Mutating a minibinder against an HNH domain-containing protein

The target is an HNH domain-containing protein, or possibly one domain of it. Its binding site spans helices, strands and loops rich in arginine, histidine and tyrosine.

Target sequence: MVNVMKCKIEGCLKEVRFIEKQVCQMHYFRYMRNGYYELKKNTEERKKIAPRGRVYRRTNPKGYQLLYIPEHPLSHSTGYVYEHRLVIYKRYGENLPNCQICDKPCSWEPYKTHIDHIDEDVSNNEDFNLRVLCNACNVGRSKGKTPKHKIKGATSITYFGETKTASEWGRDSRINVAGHLIRQRKRRGLSDHDCLFMPKITHNGKGVKSDEDRPNK

Starting binder, 68 residues: MKLTRKEALELASELLEEALATGEIDEDEYDNLEWLFDMLESGEDEPDDEELERVMRFFEKMGIEVED

A model of the two together, with the target as the first chain:
């Protein structure tokens, strides 16, 4: 009989992953960070953080749509799957067609295939807007093209009488919020004003840090 | 101890809830890291330098070292 050893820490139901210390992976790395196995709580600040629920649909900062389907074969460790991958998986299953430009084999292995949005709007997951490309053809598609800031379909906000992508807004000197956070806020359903101007919550819930604390602005 | 990229991303995903609960990251960092892990696991898009640096900073904060 092969017994699965359980983590030695009281109340832990995970399997031992580190035999010398008799602990699971989570407790091993906690010990390596802190020198102890206990989760020390600074309760007042931490208890103000709202519990994170799993929403069925999310839009990532680049505009991609993700769905929470943890049992799906394409599911990531977070439990989410890209919607465009779901659409193509529904059509072809596990056996993708060859690259639709060069006819080379494609697969669901990471970095072997891109599901290309023909109109370059990553939020448009209609079946007719998606094609299967190998990585080389996807990279070659973008060479020699005009910069993407002029292309419709990216996450966009209209403000100050201008329509610009979140990335373009993040590089705008009037905006103190990075483009990836602007997209994230838009995904959460915040108003366009709040996407651009709401103070960033930092360590201990403080407001937006200075420009020196923002690596890309 | 060094982990493969796959192992590092899996561990990092498990650690997100703990890091938020302990205050090691805030809600904006949690949301940023979650989607970056999705992107890196799938390979559907390329992270820019800022995005990759953010992932690597979280790995460093959690004690995660990645194989070359």
């Amino acid at each position: 009989m092969v017994n699965v050893m359980k983590c030695k820490i009281e109340g832990c139901l995970k399997e031992v992953r580190f035999i010398e210390k008799q602990v699971c992976q989570m407790h091993y790395f906690r010990y390596m960070r802190n020198g102890y196995y206990e989760l020390k709580k600074n309760t007042e600040e931490r208890k103000k953080i709202a519990p994170r629920g799993r929403v069925y649909r999310r839009t990532n900062p680049k505009g991609y749509q993700l769905l929470y389907i943890p049992e799906h074969p394409l599911s990531h460790s977070t439990g989410y799957v890209y919607e465009h991958r779901l659409v193509i998986y529904k059509r072809y299953g596990e056996n993708l067609p060859n690259c639709q430009i060069c006819d080379k084999p494609c697969s669901w292995e990471p970095y072997k295939t891109h599901i290309d949005h023909i109109d370059e709007d990553v939020s448009n997951n209609e079946d007719f807007n998606l094609r299967v490309l190998c990585n080389a053809c996807n990279v070659g598609r973008s060479k020699g093209k005009t910069p993407k800031h002029k292309i419709k379909g990216a996450t966009s906000i209209t403000y100050f009488g201008e329509t610009k992508t979140a990335s373009e807004w993040g590089r705008d000197s009037r905006i103190n919020v990075a483009g990836h956070l602007i997209r994230q806020r838009k995904r959460r359903g915040l108003s366009d004003h709040d996407c651009l101007f709401m103070p960033k919550i930092t360590h201990n819930g403080k407001g937006v840090k200075s420009d020196e604390d923002r690596p890309n602005k | 101890m060094k982990l493969t990229r796959k192992e590092a991303l899996e561990l990092a995903s498990e650690l997100l809830e703990e890091a938020l609960a302990t205050g090691e990251i805030d809600e904006d960092e949690y949301d940023n890291l979650e989607w970056l892990f999705d992107m890196l696991e799938s390979g559907e898009d390329e992270p820019d330098d800022e995005e990759l640096e953010r992932v690597m900073r979280f790995f460093e904060k959690m004690g995660i070292e990645v194989e070359d």

The binder's second helix lies near target Met26, Arg30 and Arg33. Its third helix runs past target Arg52, Arg58 and His76, and the following loop reaches Tyr82, His84 and Arg85. All structures and binding effects described here come from a model's predictions, not from laboratory measurements. Each round mutates the reference, meaning the best design so far, which is replaced only when a variant ranks higher.

Round 1. L3H+E18K changes binder Leu3, which grazes target Phe29, and Glu18, which forms salt bridges with target Arg30 and Arg33 and rests against Leu39. The pair is predicted to be strongly deleterious. No reliable binding pose emerges. Repulsion between the new lysine and the arginines is a plausible cause, although L3H may contribute.

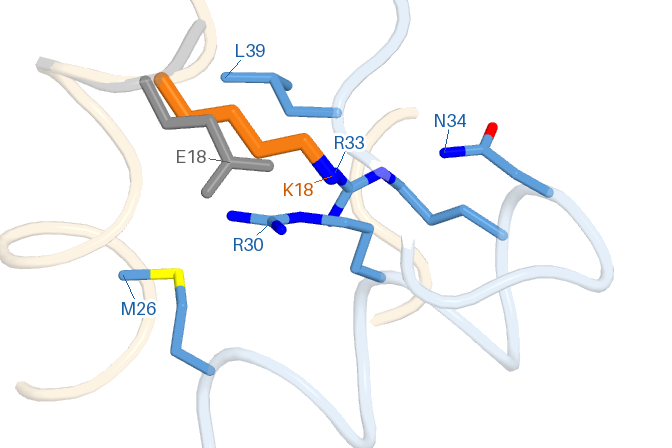
E18K overlaid on the reference pose, with the old side chain gray, the new one orange, and target residues including Arg30, Arg33 and Leu39 blue. Only one of the repeated predictions is pictured each time, with dashes for its possible hydrogen bonds; a bond that most other predictions lack is treated as absent in the text.

Round 2. L40K+E50L replaces binder Leu40, whose backbone hydrogen-bonds to target Tyr111, and Glu50, a fourth-helix residue with no persistent target contact. The variant ranks lower and cannot be placed with confidence. The contacts do not explain this, since lysine could offer the same backbone bond.

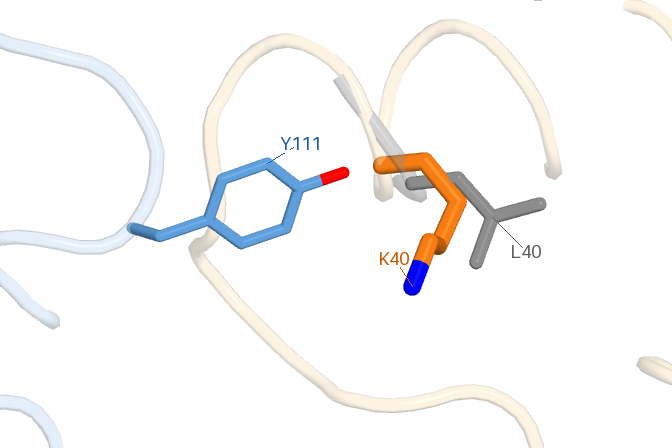
L40K beside target Tyr111.

Round 3. E18Y+E34V alters binder Glu18, the partner of target Arg30 and Arg33, and third-helix Glu34, which pairs with target Arg54 and Arg58 and touches Thr78. This design ranks far lower, with no dependable pose. Removing negative charge from both arginine patches probably hurts, but the two effects cannot be separated.

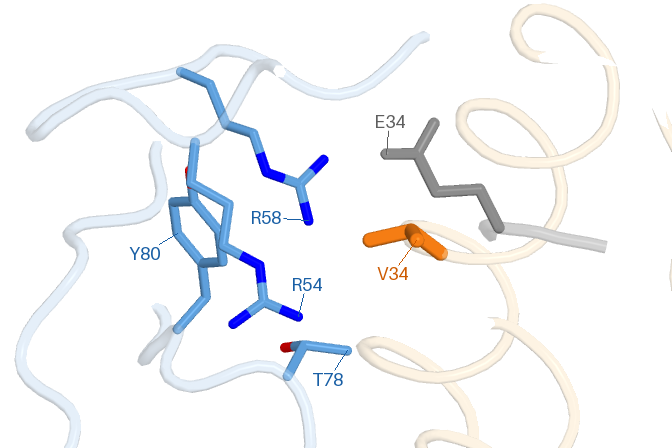
E34V among target Arg54, Arg58, Thr78 and Tyr80.

Round 4. D38Y+E41Y puts two tyrosines on the third helix. Binder Asp38 hydrogen-bonds to target His76 and Thr78 and lies against Leu66, while Glu41 hydrogen-bonds to the backbone and side chain of target Ser77. The change is predicted to be deleterious, and the binder's position becomes uncertain. Bulky rings likely cannot reproduce these close polar contacts.

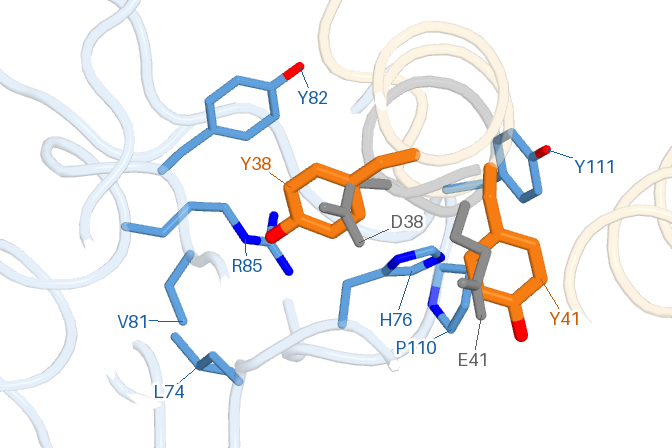
D38Y+E41Y with nearby target residues including His76, Tyr82, Arg85 and Tyr111.

Round 5. E14L+E50W makes two acidic positions hydrophobic. Binder Glu14 only brushes target Lys14 and Met26, and Glu50 has no regular partner on the target. The result ranks below the reference and lacks a convincing pose. Such sparse contacts offer no clear reason.

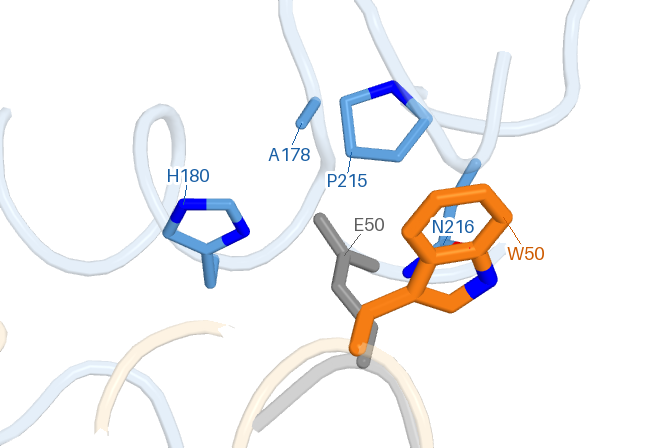
E50W overlaid on the reference pose, near target Ala178, His180, Pro215 and Asn216.

Round 6. T22F acts alone on the second helix, where binder Thr22 sits against target Leu39 and hydrogen-bonds through its backbone to Arg46. The mutation is predicted to be deleterious. The complex is no longer well defined, perhaps because a phenyl ring needs more room than threonine occupies.

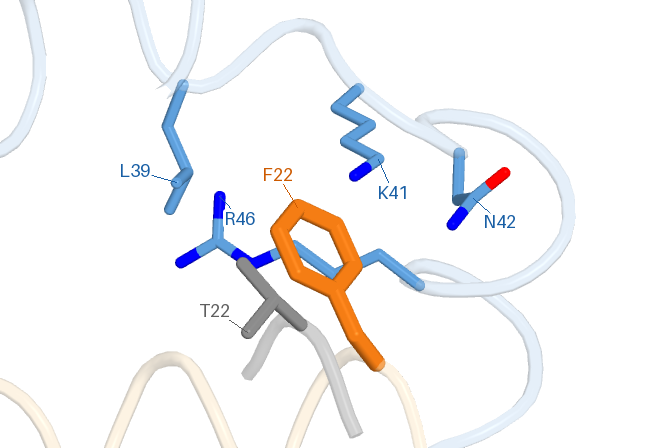
T22F near target Leu39, Lys41, Asn42 and Arg46.

Round 7. E18R+E44I reverses the charge facing target Arg30 and Arg33 and replaces binder Glu44. That loop residue forms a salt bridge with target Arg85, touches Tyr82, and hydrogen-bonds with His84, His114 and the Ile115 backbone. The variant ranks lower, without a trustworthy pose. Neither new side chain can form a salt bridge with arginine, so either could be responsible.

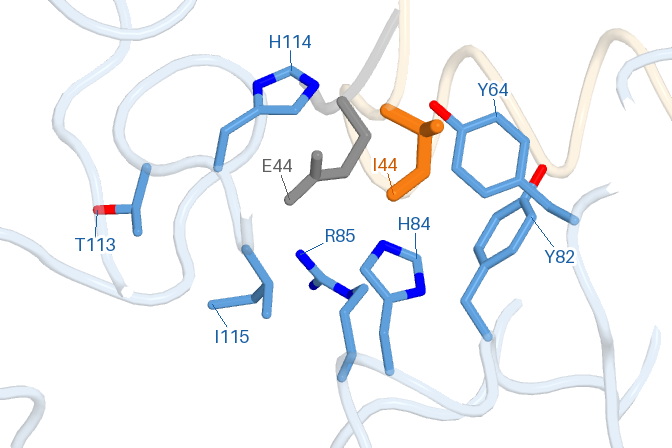
E44I amid target residues including Tyr82, His84, Arg85 and His114.

Round 8. W35N exchanges binder Trp35, a third-helix residue lying against target Asn60, Pro61 and Lys62, for a small amide. It is predicted to be beneficial and enters the reference. Asn35 still touches Asn60 and Pro61 and adds a hydrogen bond to target Arg58. Binder Asp38 also gains a salt bridge to Arg58, and binder Asp45 packs against target Lys62. The smaller polar residue seems to let the helix engage Arg58 more fully.

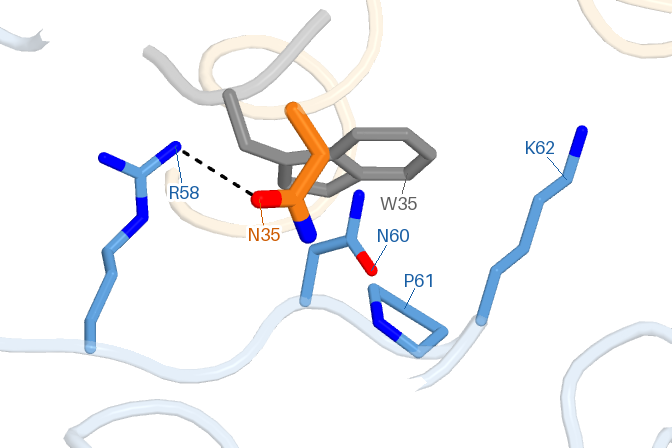
W35N with target Arg58, Asn60, Pro61 and Lys62.

Round 9. E10F places a ring on the first helix, where binder Glu10 just reaches target Ser77. The prediction is neutral, so the reference stays. Phe10 rests on Ser77 and binder Ser13 gains a hydrogen bond to it, but binder Glu44 loses its bonds to target His114 and Ile115. The gains and losses may cancel.

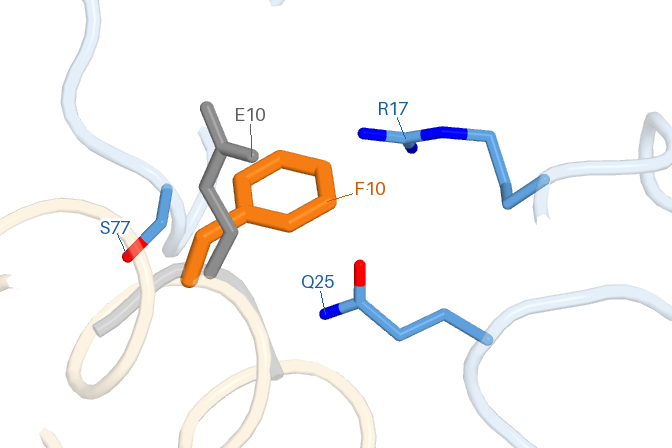
E10F near target Arg17, Gln25 and Ser77.

Round 10. E34Y changes only binder Glu34, the salt-bridge partner of target Arg54 and Arg58. It ranks far lower, and no credible pose remains. This time the loss belongs to a single position. Tyrosine is uncharged and larger, and either property could disturb the fit against the arginines.

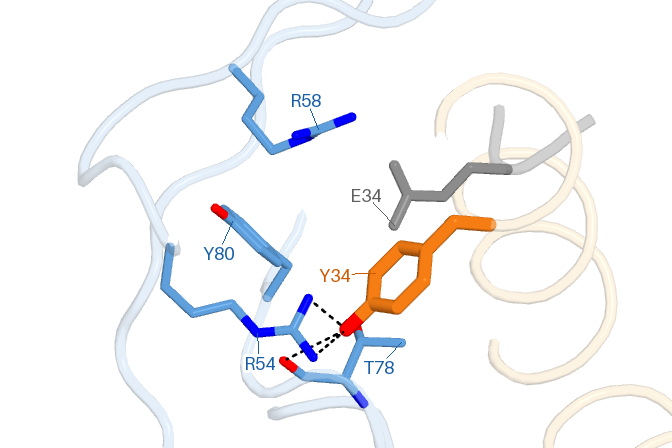
E34Y facing target Arg54, Arg58, Thr78 and Tyr80.

Round 11. E10Q+G43Y modifies two light contacts, binder Glu10 with target Ser77 and binder Gly43, in the loop, with target Tyr111. Together they are predicted to be deleterious. Gln10 settles against Ser77 and Tyr43 against target Pro110 and Tyr111, but the binder shifts and its Leu40 loses the backbone bond to Tyr111. The added packing apparently fails to make up for the displacement.

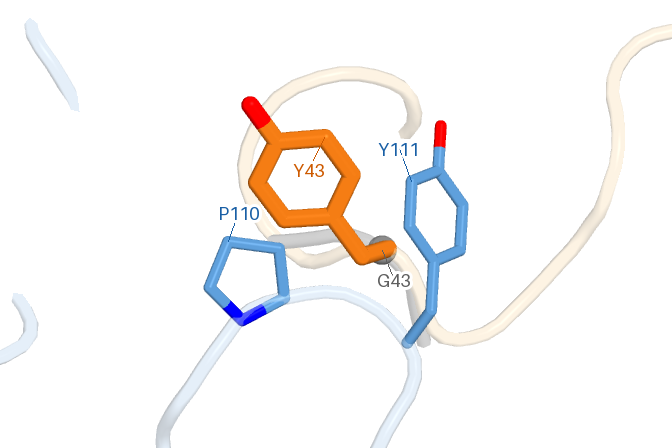
G43Y beside target Pro110 and Tyr111.

Round 12. D38P+L40M replaces binder Asp38, now bonded to target Arg58, His76 and Thr78, and Leu40, whose backbone bonds to target Tyr111. The design ranks lower and its placement is unreliable. Proline is the likelier cause, since it removes the carboxylate and tends to break helices, but it is not tested alone.

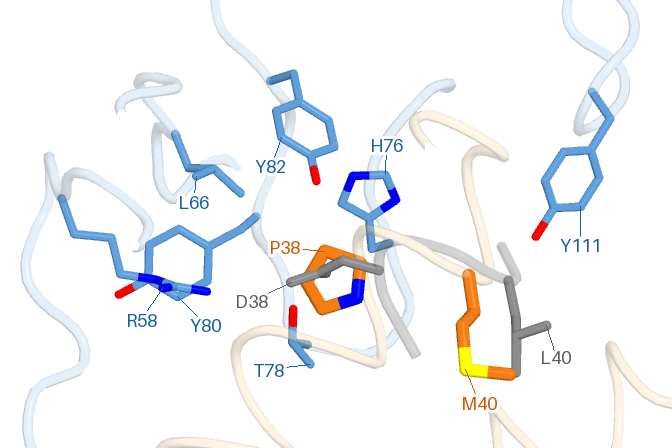
D38P+L40M with target residues including Arg58, His76, Thr78 and Tyr111.

Round 13. E34D+E41Q shortens the binder acid facing target Arg54 and Arg58, and turns the one bonded to target Ser77 into an amide. The combination is predicted to be strongly deleterious, leaving no secure pose. Aspartate keeps the charge, so reach may also matter at position 34, though this round alone cannot clear E41Q.

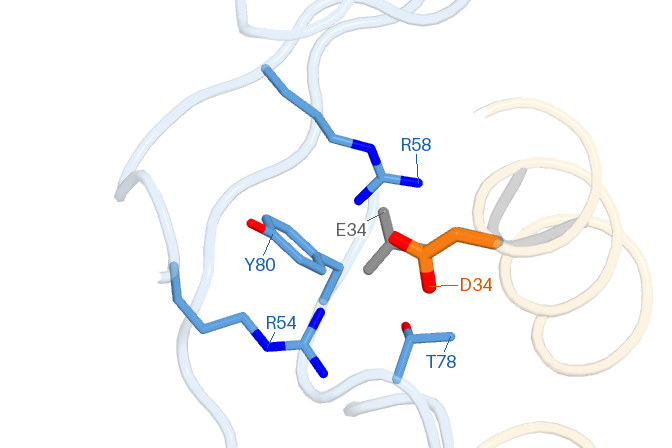
E34D overlaid on the reference pose, with target Arg54, Arg58, Thr78 and Tyr80.

Round 14. A12G+S42A trims binder Ala12, a loop residue without a lasting target contact, and Ser42, which lies against target His76, Tyr82 and Arg85. The variant ranks higher, and both mutations are kept. Gly12 skims target Ser77, while Ala42 stays against Tyr82 and Arg85. Binder Met1 and Leu15 gain contact with target Phe29, although binder Glu18 loses its bridge to Arg33. A more flexible loop or alanine's preference for helices could explain the gain.

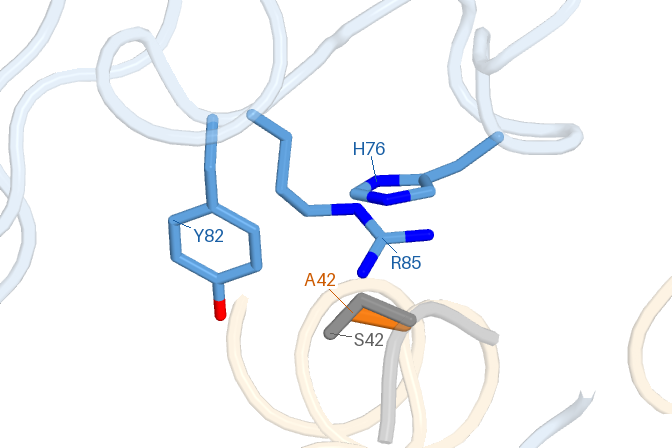
S42A with target His76, Tyr82 and Arg85.

Round 15. E34N+A42V changes binder Glu34, which in this reference rests against target Arg58 and Thr78, and Ala42, next to target Tyr82 and Arg85. It ranks far below the reference, with the pose unresolved. Asparagine lacks glutamate's charge and length, and branched valine may crowd its neighbours, so both are suspects.

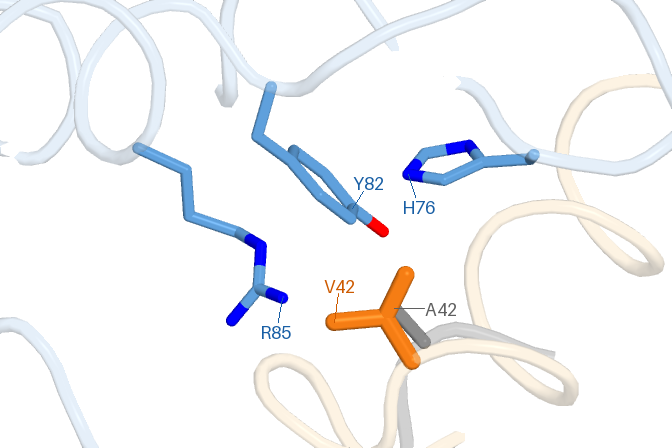
A42V with target His76, Tyr82 and Arg85.

Round 16. E10A+E41Q removes two binder charges. Glu10 lightly touches target Gln25 and Ser77, while Glu41 leans on target His76 and hydrogen-bonds to Ser77. The pair is predicted to be strongly beneficial and joins the reference. Gln41 keeps the Ser77 hydrogen bonds, and Ala10 makes little contact. Binder Ser13 gains a backbone-to-backbone bond with Ser77, Leu15 meets target Met26, and Glu17 forms a salt bridge with target Arg54. Shedding charge near Ser77 may let the second helix settle, though neither mutation can be credited alone. E41Q's presence here also points to E34D as the problem in round 13.

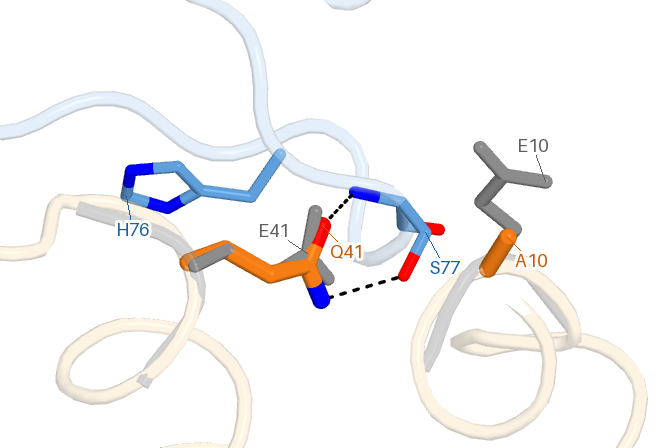
E10A+E41Q near target His76 and Ser77, with the previous binder overlaid on the new pose.

Round 17. D31Q+G43R replaces binder Asp31, salt-bridged to target Arg52, and Gly43, whose backbone now bonds to that of target Tyr111. The variant ranks far lower and has no well-supported pose. The missing charge could be responsible, as could the loss of a loop shape that glycine adopts easily.

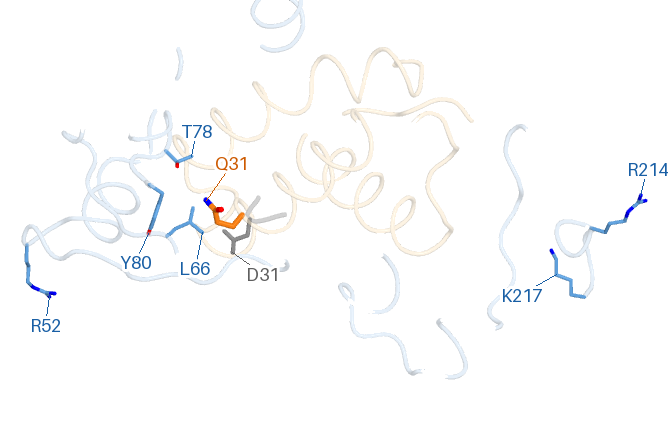
D31Q with target residues including Arg52, Leu66, Thr78 and Tyr80.

Round 18. A10S+A42E makes two binder alanines polar. Ala10 grazes target Ser77, while Ala42 touches target Tyr82 and Arg85 and bonds to the latter through its backbone. These mutations are predicted to be strongly deleterious. Ser10 hydrogen-bonds to target Gln25, and Glu42 bonds to target His76 and forms a salt bridge with Arg85. However, the binder moves, separating its Leu15 from Met26 and its Asp38 from Tyr82, and breaking the Gly43 bond to Tyr111. The new bonds probably come at the expense of the overall fit.

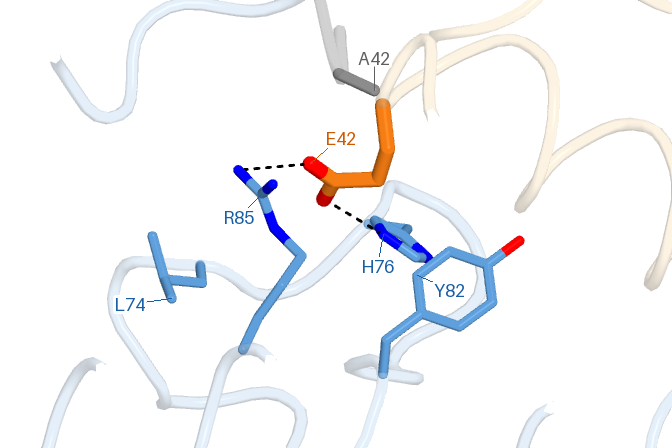
A42E among target Leu74, His76, Tyr82 and Arg85.

The best design overall comes from round 16 and carries E10A+A12G+W35N+E41Q+S42A. It ranks far higher than the starting binder, and its interface is predicted with confidence.

Final sequence: MKLTRKEALALGSELLEEALATGEIDEDEYDNLENLFDMLQAGEDEPDDEELERVMRFFEKMGIEVED

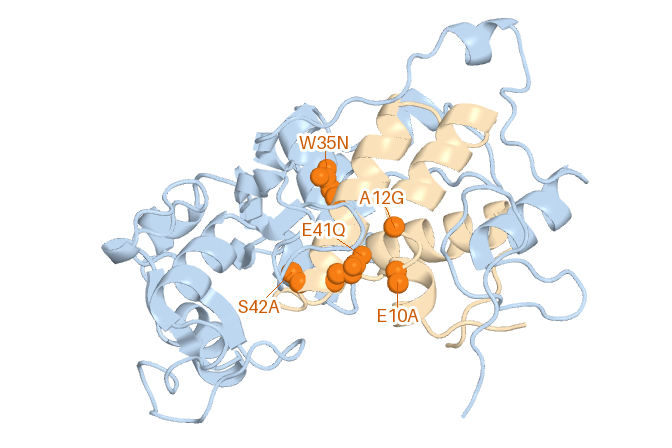
The final complex, with the target pale blue, the binder pale orange, and side chains that differ from the start as orange spheres.

Against this target, the predictions favor acidic side chains placed opposite arginines. Binder Glu17 meets target Arg54, Glu18 meets Arg30 and Arg33, Asp31 meets Arg52, Glu34 and Asp38 meet Arg58, and Glu44 meets Arg85. The case for glutamate is strongest at position 34, where every variant with a replacement ranks far lower, even the one with aspartate. Support for the other acids comes from paired mutations or, for Glu17, from modelled contacts alone.

Between these charges, the favored binder has a compact hydrogen-bonding asparagine at 35, glutamine at 41 for target Ser77, alanine at 42 against target Tyr82 and Arg85, and glycine at 43 beside target Tyr111. It keeps small residues at 10 and 12, while its Leu3, Leu11, Leu15 and Ile64 cover the hydrophobic patch at target Met26 and Phe29.

The predictions argue against positive charge at binder position 18, aromatic rings at 22 and 34, tyrosine or proline at 38, and larger side chains at 42 and 43, though only the rings at 22 and 34 are tested in isolation. They also suggest judging each new contact by what happens to the rest of the interface, since the variants that add contacts while shifting the binder rank lower.